Target: putative cupin superfamily protein from Bacteroidota

Target sequence: MKHETLKINEKEVEWNSWSKADEIEHSRKRVIAEEHINKLYCDIYEIKPGKANWPLHYHTCNEEIFYIIEGHGEVLADSGVLKVKPGDILRFPAGEKGVHQLRNTSDSETLKYLDIGTASLPDVVFMPADGRVLFFAGESGQDKVWSYEDL

Starting binder: GERTAAEVVALLRSGKDLKKATRAALRFIARGPSLAEYDRVMNALIELFKKHPNDGDSEEQIKELEYARTL

Backbone model:
């Protein structure tokens, strides 16, 4: 419920897997169920060796914090490449300077992290490497994908 | 030059050129406007899209949007 205290054991939450290309693949637990999300979401990710979590992207309205639980990787960010290890915390602000992509650079280890962020709608996500923009409306059926070629 | 929030909203409300109005809105929000300006432009953009239903996105793109909400 959006306005009640929740206690959730993440070990009881089911994994969902997603891929967009050979190098973009993750498993995610949406710890706060979609219908219960108010101002904050809370996700746990696992990234297989050599994979990245999402295409390089930034939000216009939302911020994210990653807490690295286990494994090793690299964040491609506005400042360049940042190596990450267990215990590292990253904050990505809204706007172009919050652009990021997390990749598992290990040959053999899983990279696991906690992602907590703001869930404000509407939000626009720019994916500059893909040449795409994702528009997340606050209303059902109004979300859109735009390629830079279509605009 | 750079358009104001009011100029962008006027383009969006005209409904005459979806591509131009959408591009103007996206360029405006990329500049990091105040929350009030962001909301004003985004609400106008949503109203424009209601008049122009999403019939261009593939099934795969729609599934991506549903999964990636609050990514």
């Amino acid at each position: 419920m959006k306005h009640e205290t929740l206690k959730i054991n993440e070990k009881e939450v089911e994994w969902n897997s997603w891929s967009k290309a050979d190098e973009i693949e993750h498993s995610r637990k949406r710890v706060i169920a979609e219908e219960h999300i108010n101002k904050l979401y809370c996700d746990i990710y696992e990234i297989k060796p050599g994979k990245a979590n999402w295409p390089l992207h930034y939000h216009t309205c939302n911020e994210e914090i990653f807490y690295i639980i286990e494994g090793h990787g690299e964040v491609l960010a506005d400042s360049g490449v940042l190596k990450v290890k267990p215990g590292d915390i990253l904050r990505f602000p809204a706007g172009e300077k919050g652009v990021h992509q997390l990749r598992n650079t290990s040959d053999s280890e899983t990279l696991k992290y906690l992602d907590i962020g703001t869930a404000s709608l509407p939000d626009v996500v720019f994916m500059p490497a893909d040449g795409r923009v994702l528009f997340f409306a606050g209303e059902s059926g109004q979300d859109k994908v735009w390629s830079y070629e279509d605009l | 030059g750079e358009r104001t929030a009011a100029e962008v909203v006027a383009l969006l409300r005209s409904g005459k050129d979806l591509k131009k109005a959408t591009r103007a809105a996206l360029r405006f929000i990329a500049r990091g406007p105040s929350l009030a300006e962001y909301d004003r432009v985004m609400n106008a953009l949503i109203e424009l899209f209601k008049k122009h239903p999403n019939d261009g996105d593939s099934e795969e793109q729609i599934k991506e949007l549903e999964y990636a909400r609050t990514l």

All structures and binding outcomes described here were computed, and none was measured.

## Candidate 1: A68R

The replacement A68R, in helix 4 of the starting binder, decreased predicted affinity. Ala68 had rested against target Trp54, and arginine kept that contact while reaching target Phe136. Nearby, binder Thr70 lost its backbone hydrogen bond to target Arg30 and its contact with target Ala119, so the long, charged side chain may have displaced the binder's tail. The starting design remained the template, the best design so far.

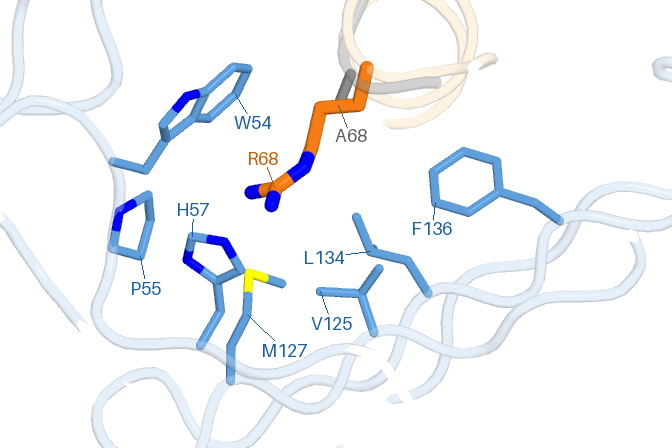
A68R beside target Trp54 and Phe136, with the old side chain in gray, the new one in orange and target residues in blue. Only one of the repeated predictions is pictured each time, with dashes for its possible hydrogen bonds; the text follows the consensus of the predictions, so the two can differ.

## Candidate 2: Y67A

With Y67A, the binder was less likely to bind, by the model. In helix 4, Tyr67 had lain against target Trp18, His26, Arg28 and Trp54, hydrogen bonding to the histidine and arginine. Alanine retained only the Trp18 contact and a backbone bond to Arg28. This aromatic and polar patch probably suits tyrosine's combination of ring and hydroxyl. Tyr67 stayed.

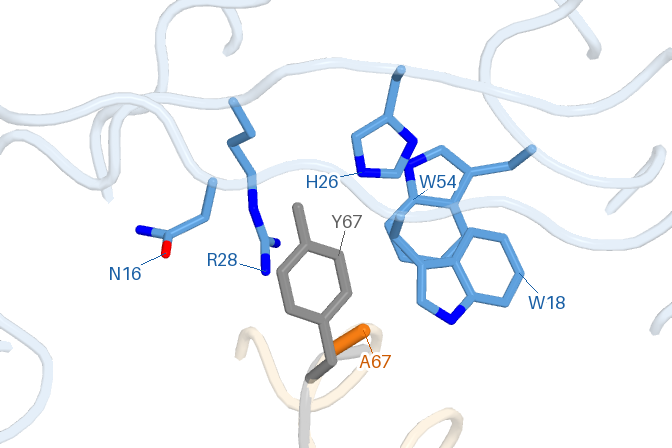
Y67A among target Trp18, His26, Arg28 and Trp54.

## Candidate 3: E64M

E64M, also in helix 4, left predicted affinity about the same. Glu64 had touched target Trp18 and formed salt bridges with target Lys20 and Arg132. Methionine exchanged these for a nonpolar contact with target Leu134. Either that contact compensated or the charge pairs were worth little, as is common near solvent. The template was unchanged.

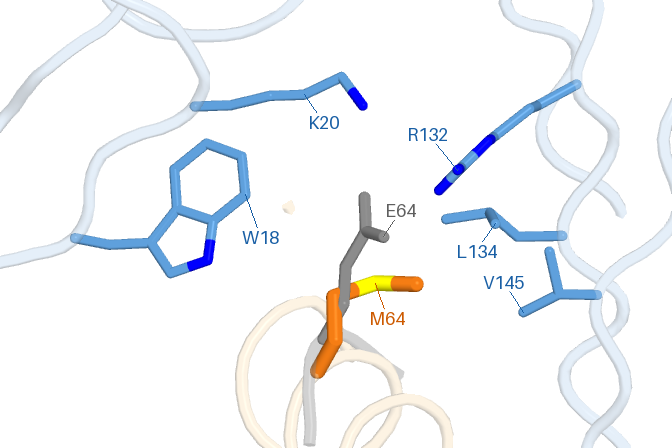
E64M with target Trp18, Lys20, Arg132 and Leu134.

## Candidate 4: L18Y

The model rated L18Y about as likely to bind as the template. Leu18, in helix 2, had no lasting contact with the target, and tyrosine only grazed target Trp146. Binder Arg23 also lost its hydrogen bond to the backbone of target Leu151. Position 18 appeared too peripheral for a larger ring to help, and leucine was retained.

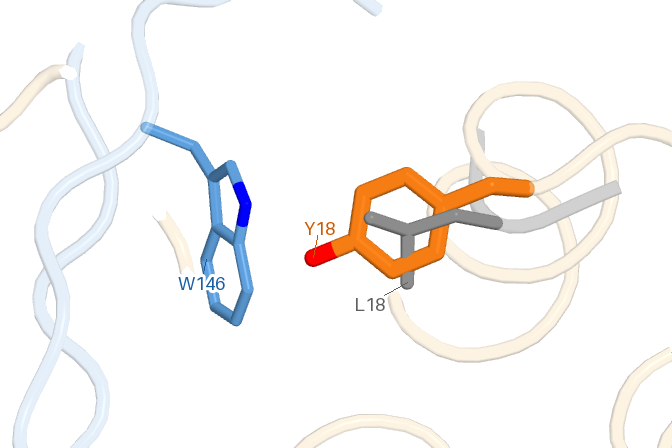
L18Y near target Trp146.

## Candidate 5: I29Y

After I29Y in helix 2, predicted affinity decreased. Ile29 had only brushed target Thr60 and Val124, whereas tyrosine settled against Val124. However, binder Leu26 lost its own contact with that valine, and binder Ile46 parted from target Phe135. The ring may have made room for itself at the expense of more useful packing. It was not carried forward.

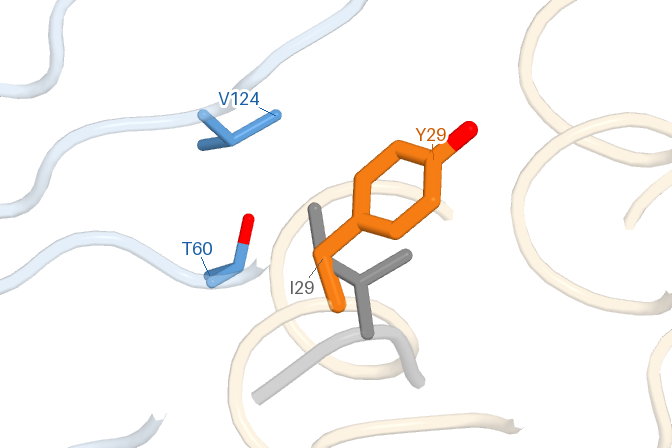
I29Y beside target Thr60 and Val124.

## Candidate 6: T22G, R23A and L26K

Together, T22G, R23A and L26K made the binder far less likely to bind, by the model. Along helix 2, Thr22 had touched target Trp146, Arg23 had hydrogen bonded to the backbone of target Leu151, and Leu26 had nestled against target Val124, Val133 and Leu151. The new residues only skimmed target Leu151 or Tyr148.

Glycine can loosen a helix, and lysine brings a charge to a nonpolar surface. Either could have contributed, but the effects were not separated. The template kept all three original residues.

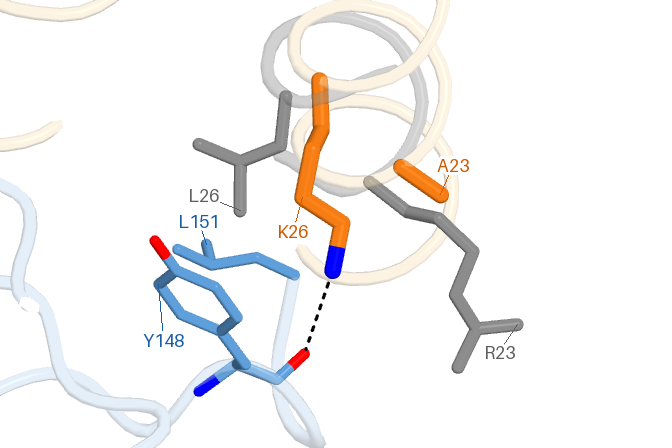
L26K and R23A near target Tyr148 and Leu151, with the old binder laid onto the new pose.

## Candidate 7: K50N

K50N, in helix 3, increased predicted affinity. Lys50 had formed a salt bridge with target Glu139, and asparagine instead hydrogen bonded to the backbone of Ser140 in the same target loop. A short amide may be cheaper to hold in place than a flexible lysine, at least in this setting. The gain came despite losses elsewhere, including the contact between binder Phe49 and target Phe135. This candidate became the template.

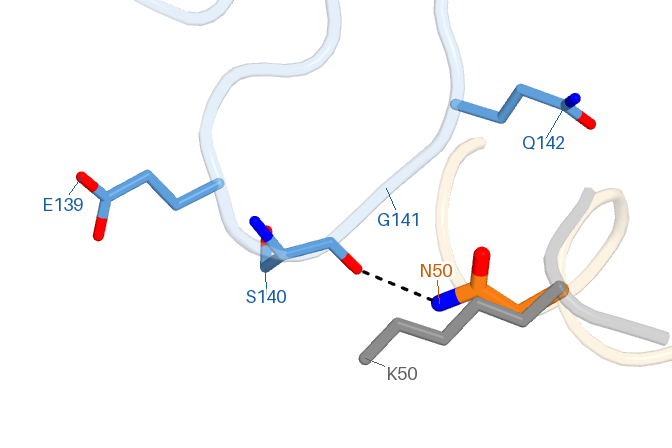
K50N beside target Glu139 and Ser140.

## Candidate 8: Y38F

Y38F caused a large decrease in predicted affinity. Tyr38, in helix 3, had leaned on target Thr60 and Cys61 while hydrogen bonding to Thr60 and the backbone of target Pro122. Phenylalanine preserved the ring contacts but made neither bond. Because only the hydroxyl was removed, those bonds probably anchor this part of the helix. The template kept tyrosine.

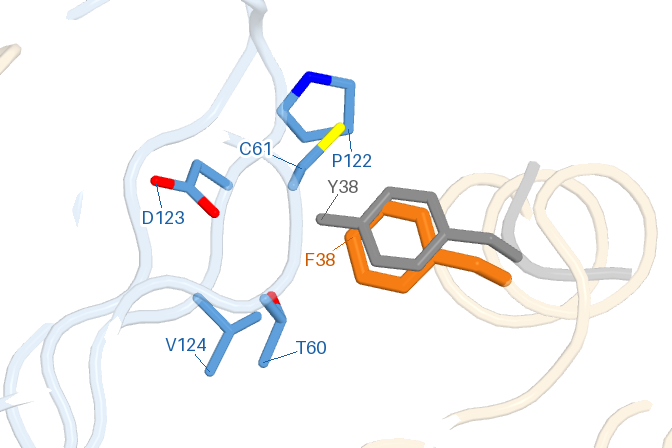
Y38F with target Thr60, Cys61 and Pro122.

## Candidate 9: F49N

With F49N in helix 3, the binder was more likely to bind, by the model. Phe49 had lain against target Lys144 and Trp146, and asparagine touched the same residues, so the contacts did not explain the gain. An aromatic ring was apparently unnecessary here. Asn49 joined Asn50 in the new template.

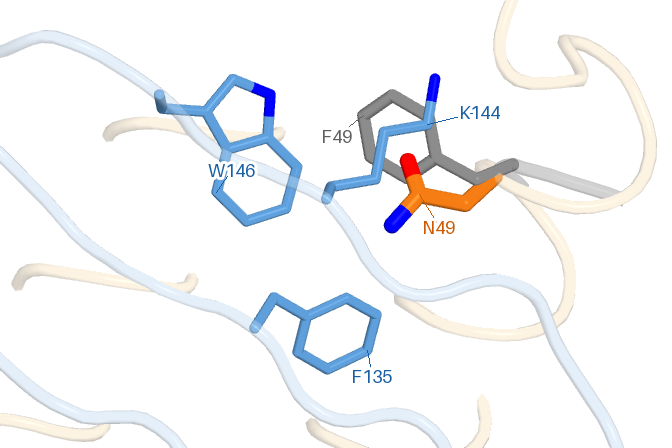
F49N near target Phe135, Lys144 and Trp146.

## Candidate 10: M42A

M42A made little difference to predicted affinity. Met42, in helix 3, had spanned target Pro122, Val124 and Phe135, of which alanine reached only Pro122. Meanwhile, binder Ile29 came against Val124, and binder Tyr38 gained a hydrogen bond to that valine's backbone. These neighbors may have made up for the missing bulk. Methionine remained in the template.

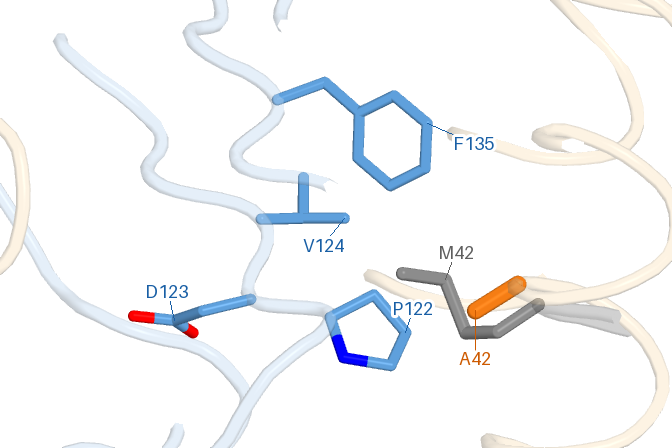
M42A with target Pro122, Val124 and Phe135.

## Candidate 11: I46A

I46A, one turn farther along helix 3, left the binder far less likely to bind, by the model. Ile46 had fitted against target Pro122, Phe135 and Ser140, while alanine scarcely reached Phe135. Binder Asn50 also lost its bond to the Ser140 backbone. The branched side chain probably both filled a hydrophobic space and steadied the adjoining target loop. Ile46 was retained.

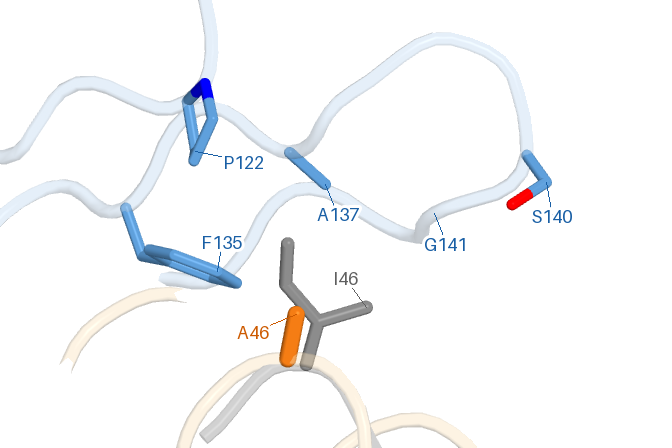
I46A among target Pro122, Phe135 and Ser140.

## Candidate 12: L26F

With L26F in helix 2, predicted affinity decreased sharply. In this template, Leu26 touched target Val124, Phe126, Val133 and Trp146. Phenylalanine traded Phe126 for target Leu151, which binder Thr22 no longer reached. Since the ring still made ample nonpolar contact, the contacts alone did not explain so large a loss; its rigid shape may have fitted poorly. Leucine stayed.

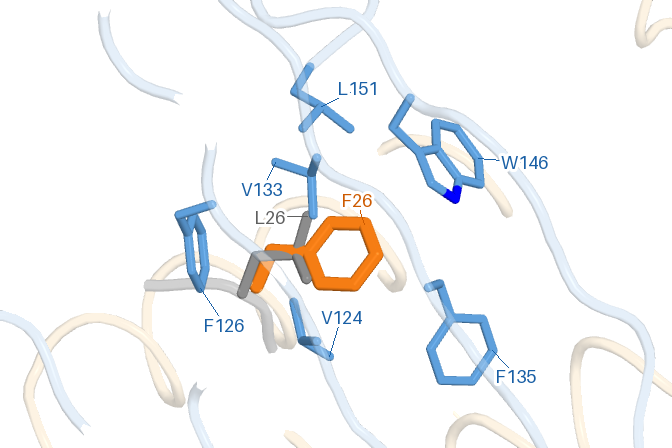
L26F amid target Val124, Phe126, Val133, Trp146 and Leu151.

## Candidate 13: R27D, N50K and D57Q

The combination of R27D, N50K and D57Q increased predicted affinity. In helix 2, Arg27 had lacked a regular partner, whereas aspartate hydrogen bonded to target Tyr148, which binder Arg23 also engaged more fully. In a binder loop, Asp57 had only grazed target Asp143 and Lys144. The longer, neutral glutamine lay against Lys144 and hydrogen bonded to the backbone of target Val145.

Position 50 returned to lysine, exchanging the bond to target Ser140 for the salt bridge with target Glu139. Since asparagine had been preferred when tested alone, the other replacements may have outweighed a cost there, though none was isolated in this setting. All three entered the template.

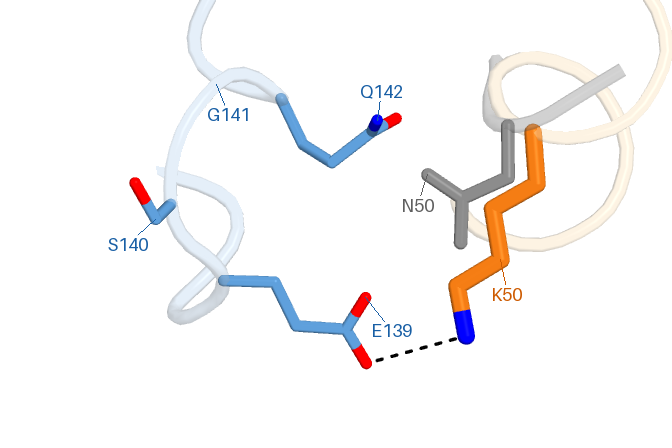
N50K beside target Glu139 and Ser140.

## Candidate 14: R69K

R69K, in the binder's tail, was about as likely to bind as the template, by the model. Arg69 had formed salt bridges with target Glu34 and Asp143. Lysine lost these but kept the backbone hydrogen bond to target Arg30 and the contact with target Phe136, and it added target Leu121. The charge pairs therefore seemed dispensable or replaceable by packing. The template retained arginine.

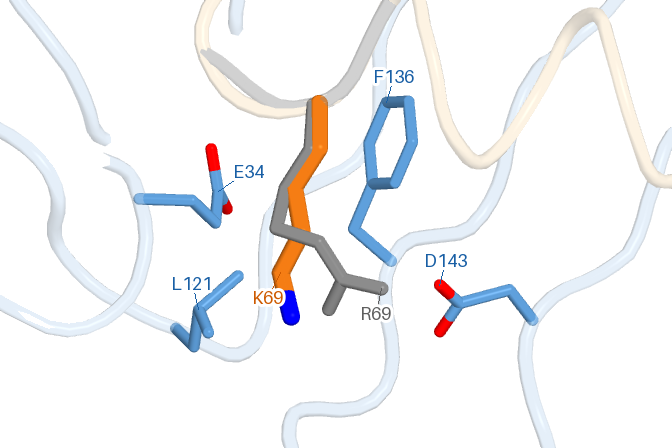
R69K with target Glu34, Leu121, Phe136 and Asp143.

## Candidate 15: L26A, D27S and E64Q

L26A, D27S and E64Q together greatly decreased predicted affinity. Ala26 touched target Trp146 and Leu151 but lacked leucine's contacts with target Phe126, Val133 and Tyr148. Ser27 lost aspartate's bond to Tyr148, and Gln64 gave up the salt bridges with target Lys20 and Arg132. Because E64M had shed those bridges with little effect, the helix 2 replacements were the likelier cause. None was adopted.

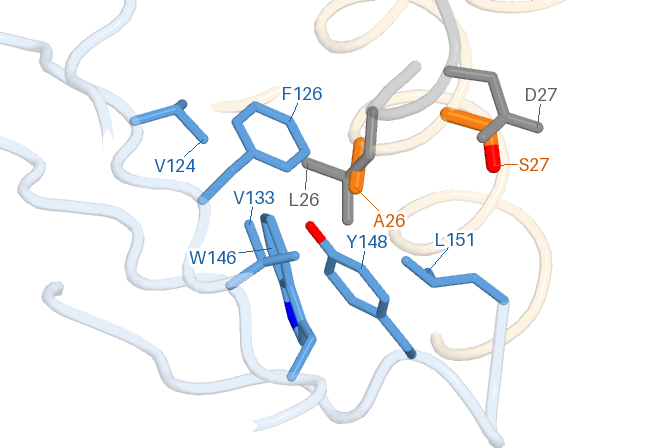
L26A and D27S near target Phe126, Val133, Trp146 and Tyr148.

## Candidate 16: R23E, Y38L and R69I

A binder carrying R23E, Y38L and R69I was less likely to bind, by the model. Glu23 still touched target Leu151 but lost arginine's hydrogen bonds to that residue and target Tyr148. Leu38 only brushed target Thr60 and Cys61 and made none of tyrosine's bonds. Ile69 had the same contacts as the tolerated lysine, which suggests that the lost hydrogen bonds at positions 23 and 38 mattered more. The template did not change.

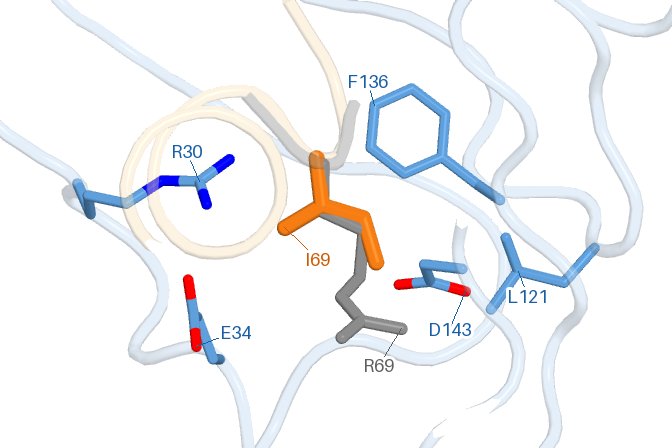
R69I with target Arg30, Glu34, Leu121, Phe136 and Asp143.

## Candidate 17: R23I, D27I and M42E

With R23I, D27I and M42E, predicted affinity decreased steeply. Ile23 touched target Asp150 and Leu151, and Ile27 found no stable partner, so the hydrogen bonds from these positions to target Tyr148 and Leu151 disappeared. Glu42 kept only target Pro122, as the tolerated alanine had, but also placed a charge near a hydrophobic surface. The missing bonds, that charge or both may have been responsible. The replacements were set aside.

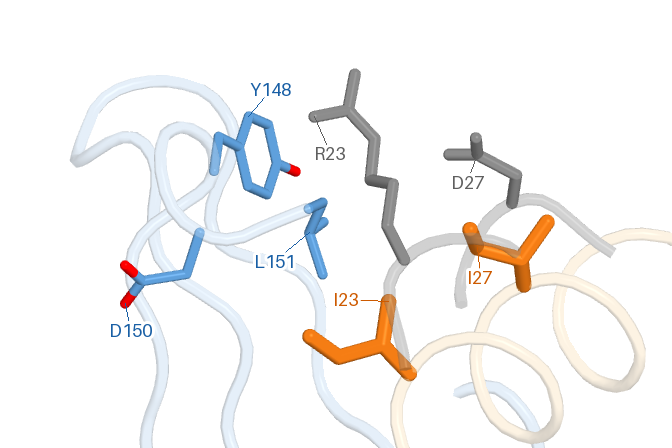
R23I and D27I near target Tyr148, Asp150 and Leu151.

## The resulting design

Candidate 13 was the best of the series and was far more likely to bind than the starting design, by the model. It differed from the start by R27D, F49N and D57Q, with position 50 back at lysine.

Final binder: GERTAAEVVALLRSGKDLKKATRAALDFIARGPSLAEYDRVMNALIELNKKHPNDGQSEEQIKELEYARTL

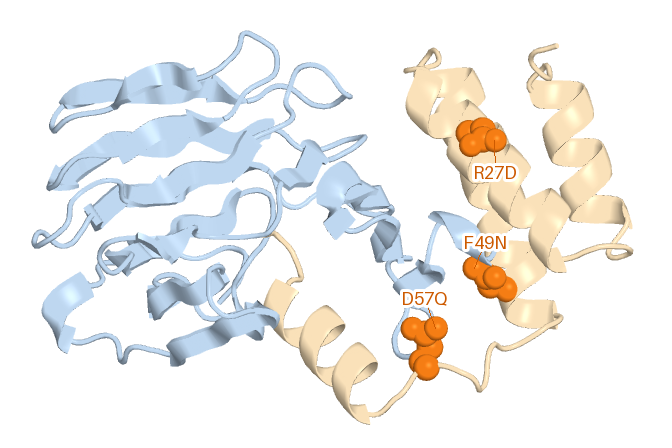
The whole final complex, with the target in pale blue, the binder in pale orange and the side chains that differ from the start as orange spheres.

## What the target favors

The predictions most clearly favored binder Leu26, Tyr38, Ile46 and Tyr67. Position 26 did best with leucine against target Phe126, Val133 and Trp146, and position 46 with a branched hydrophobic side chain against target Pro122 and Phe135. Position 38 called for tyrosine's hydroxyl to reach target Thr60 and the Pro122 backbone, and position 67 for its ring among target Trp18, His26, Arg28 and Trp54. Binder Leu65 and Leu71 also made broad contacts but were never varied.

Around this core, the model preferred asparagine to phenylalanine at binder position 49. It also favored designs with binder Arg23 and Asp27 bonding to target Tyr148, and binder Gln57 to the backbone of target Val145, although that evidence came only from combined replacements. The salt bridges from binder positions 50, 64 and 69 could each be exchanged for other contacts without a predicted loss, and Asn50 remained untested alongside Asp27 and Gln57.

The predictions argued against added bulk in the form of Phe26, Tyr29 or Arg68 in the binder, against trimming Ile46 or Tyr67 to alanine, and against removing the Tyr38 hydroxyl. Less directly, they also disfavored charges at binder positions 26 and 42, which faced the target's nonpolar surface.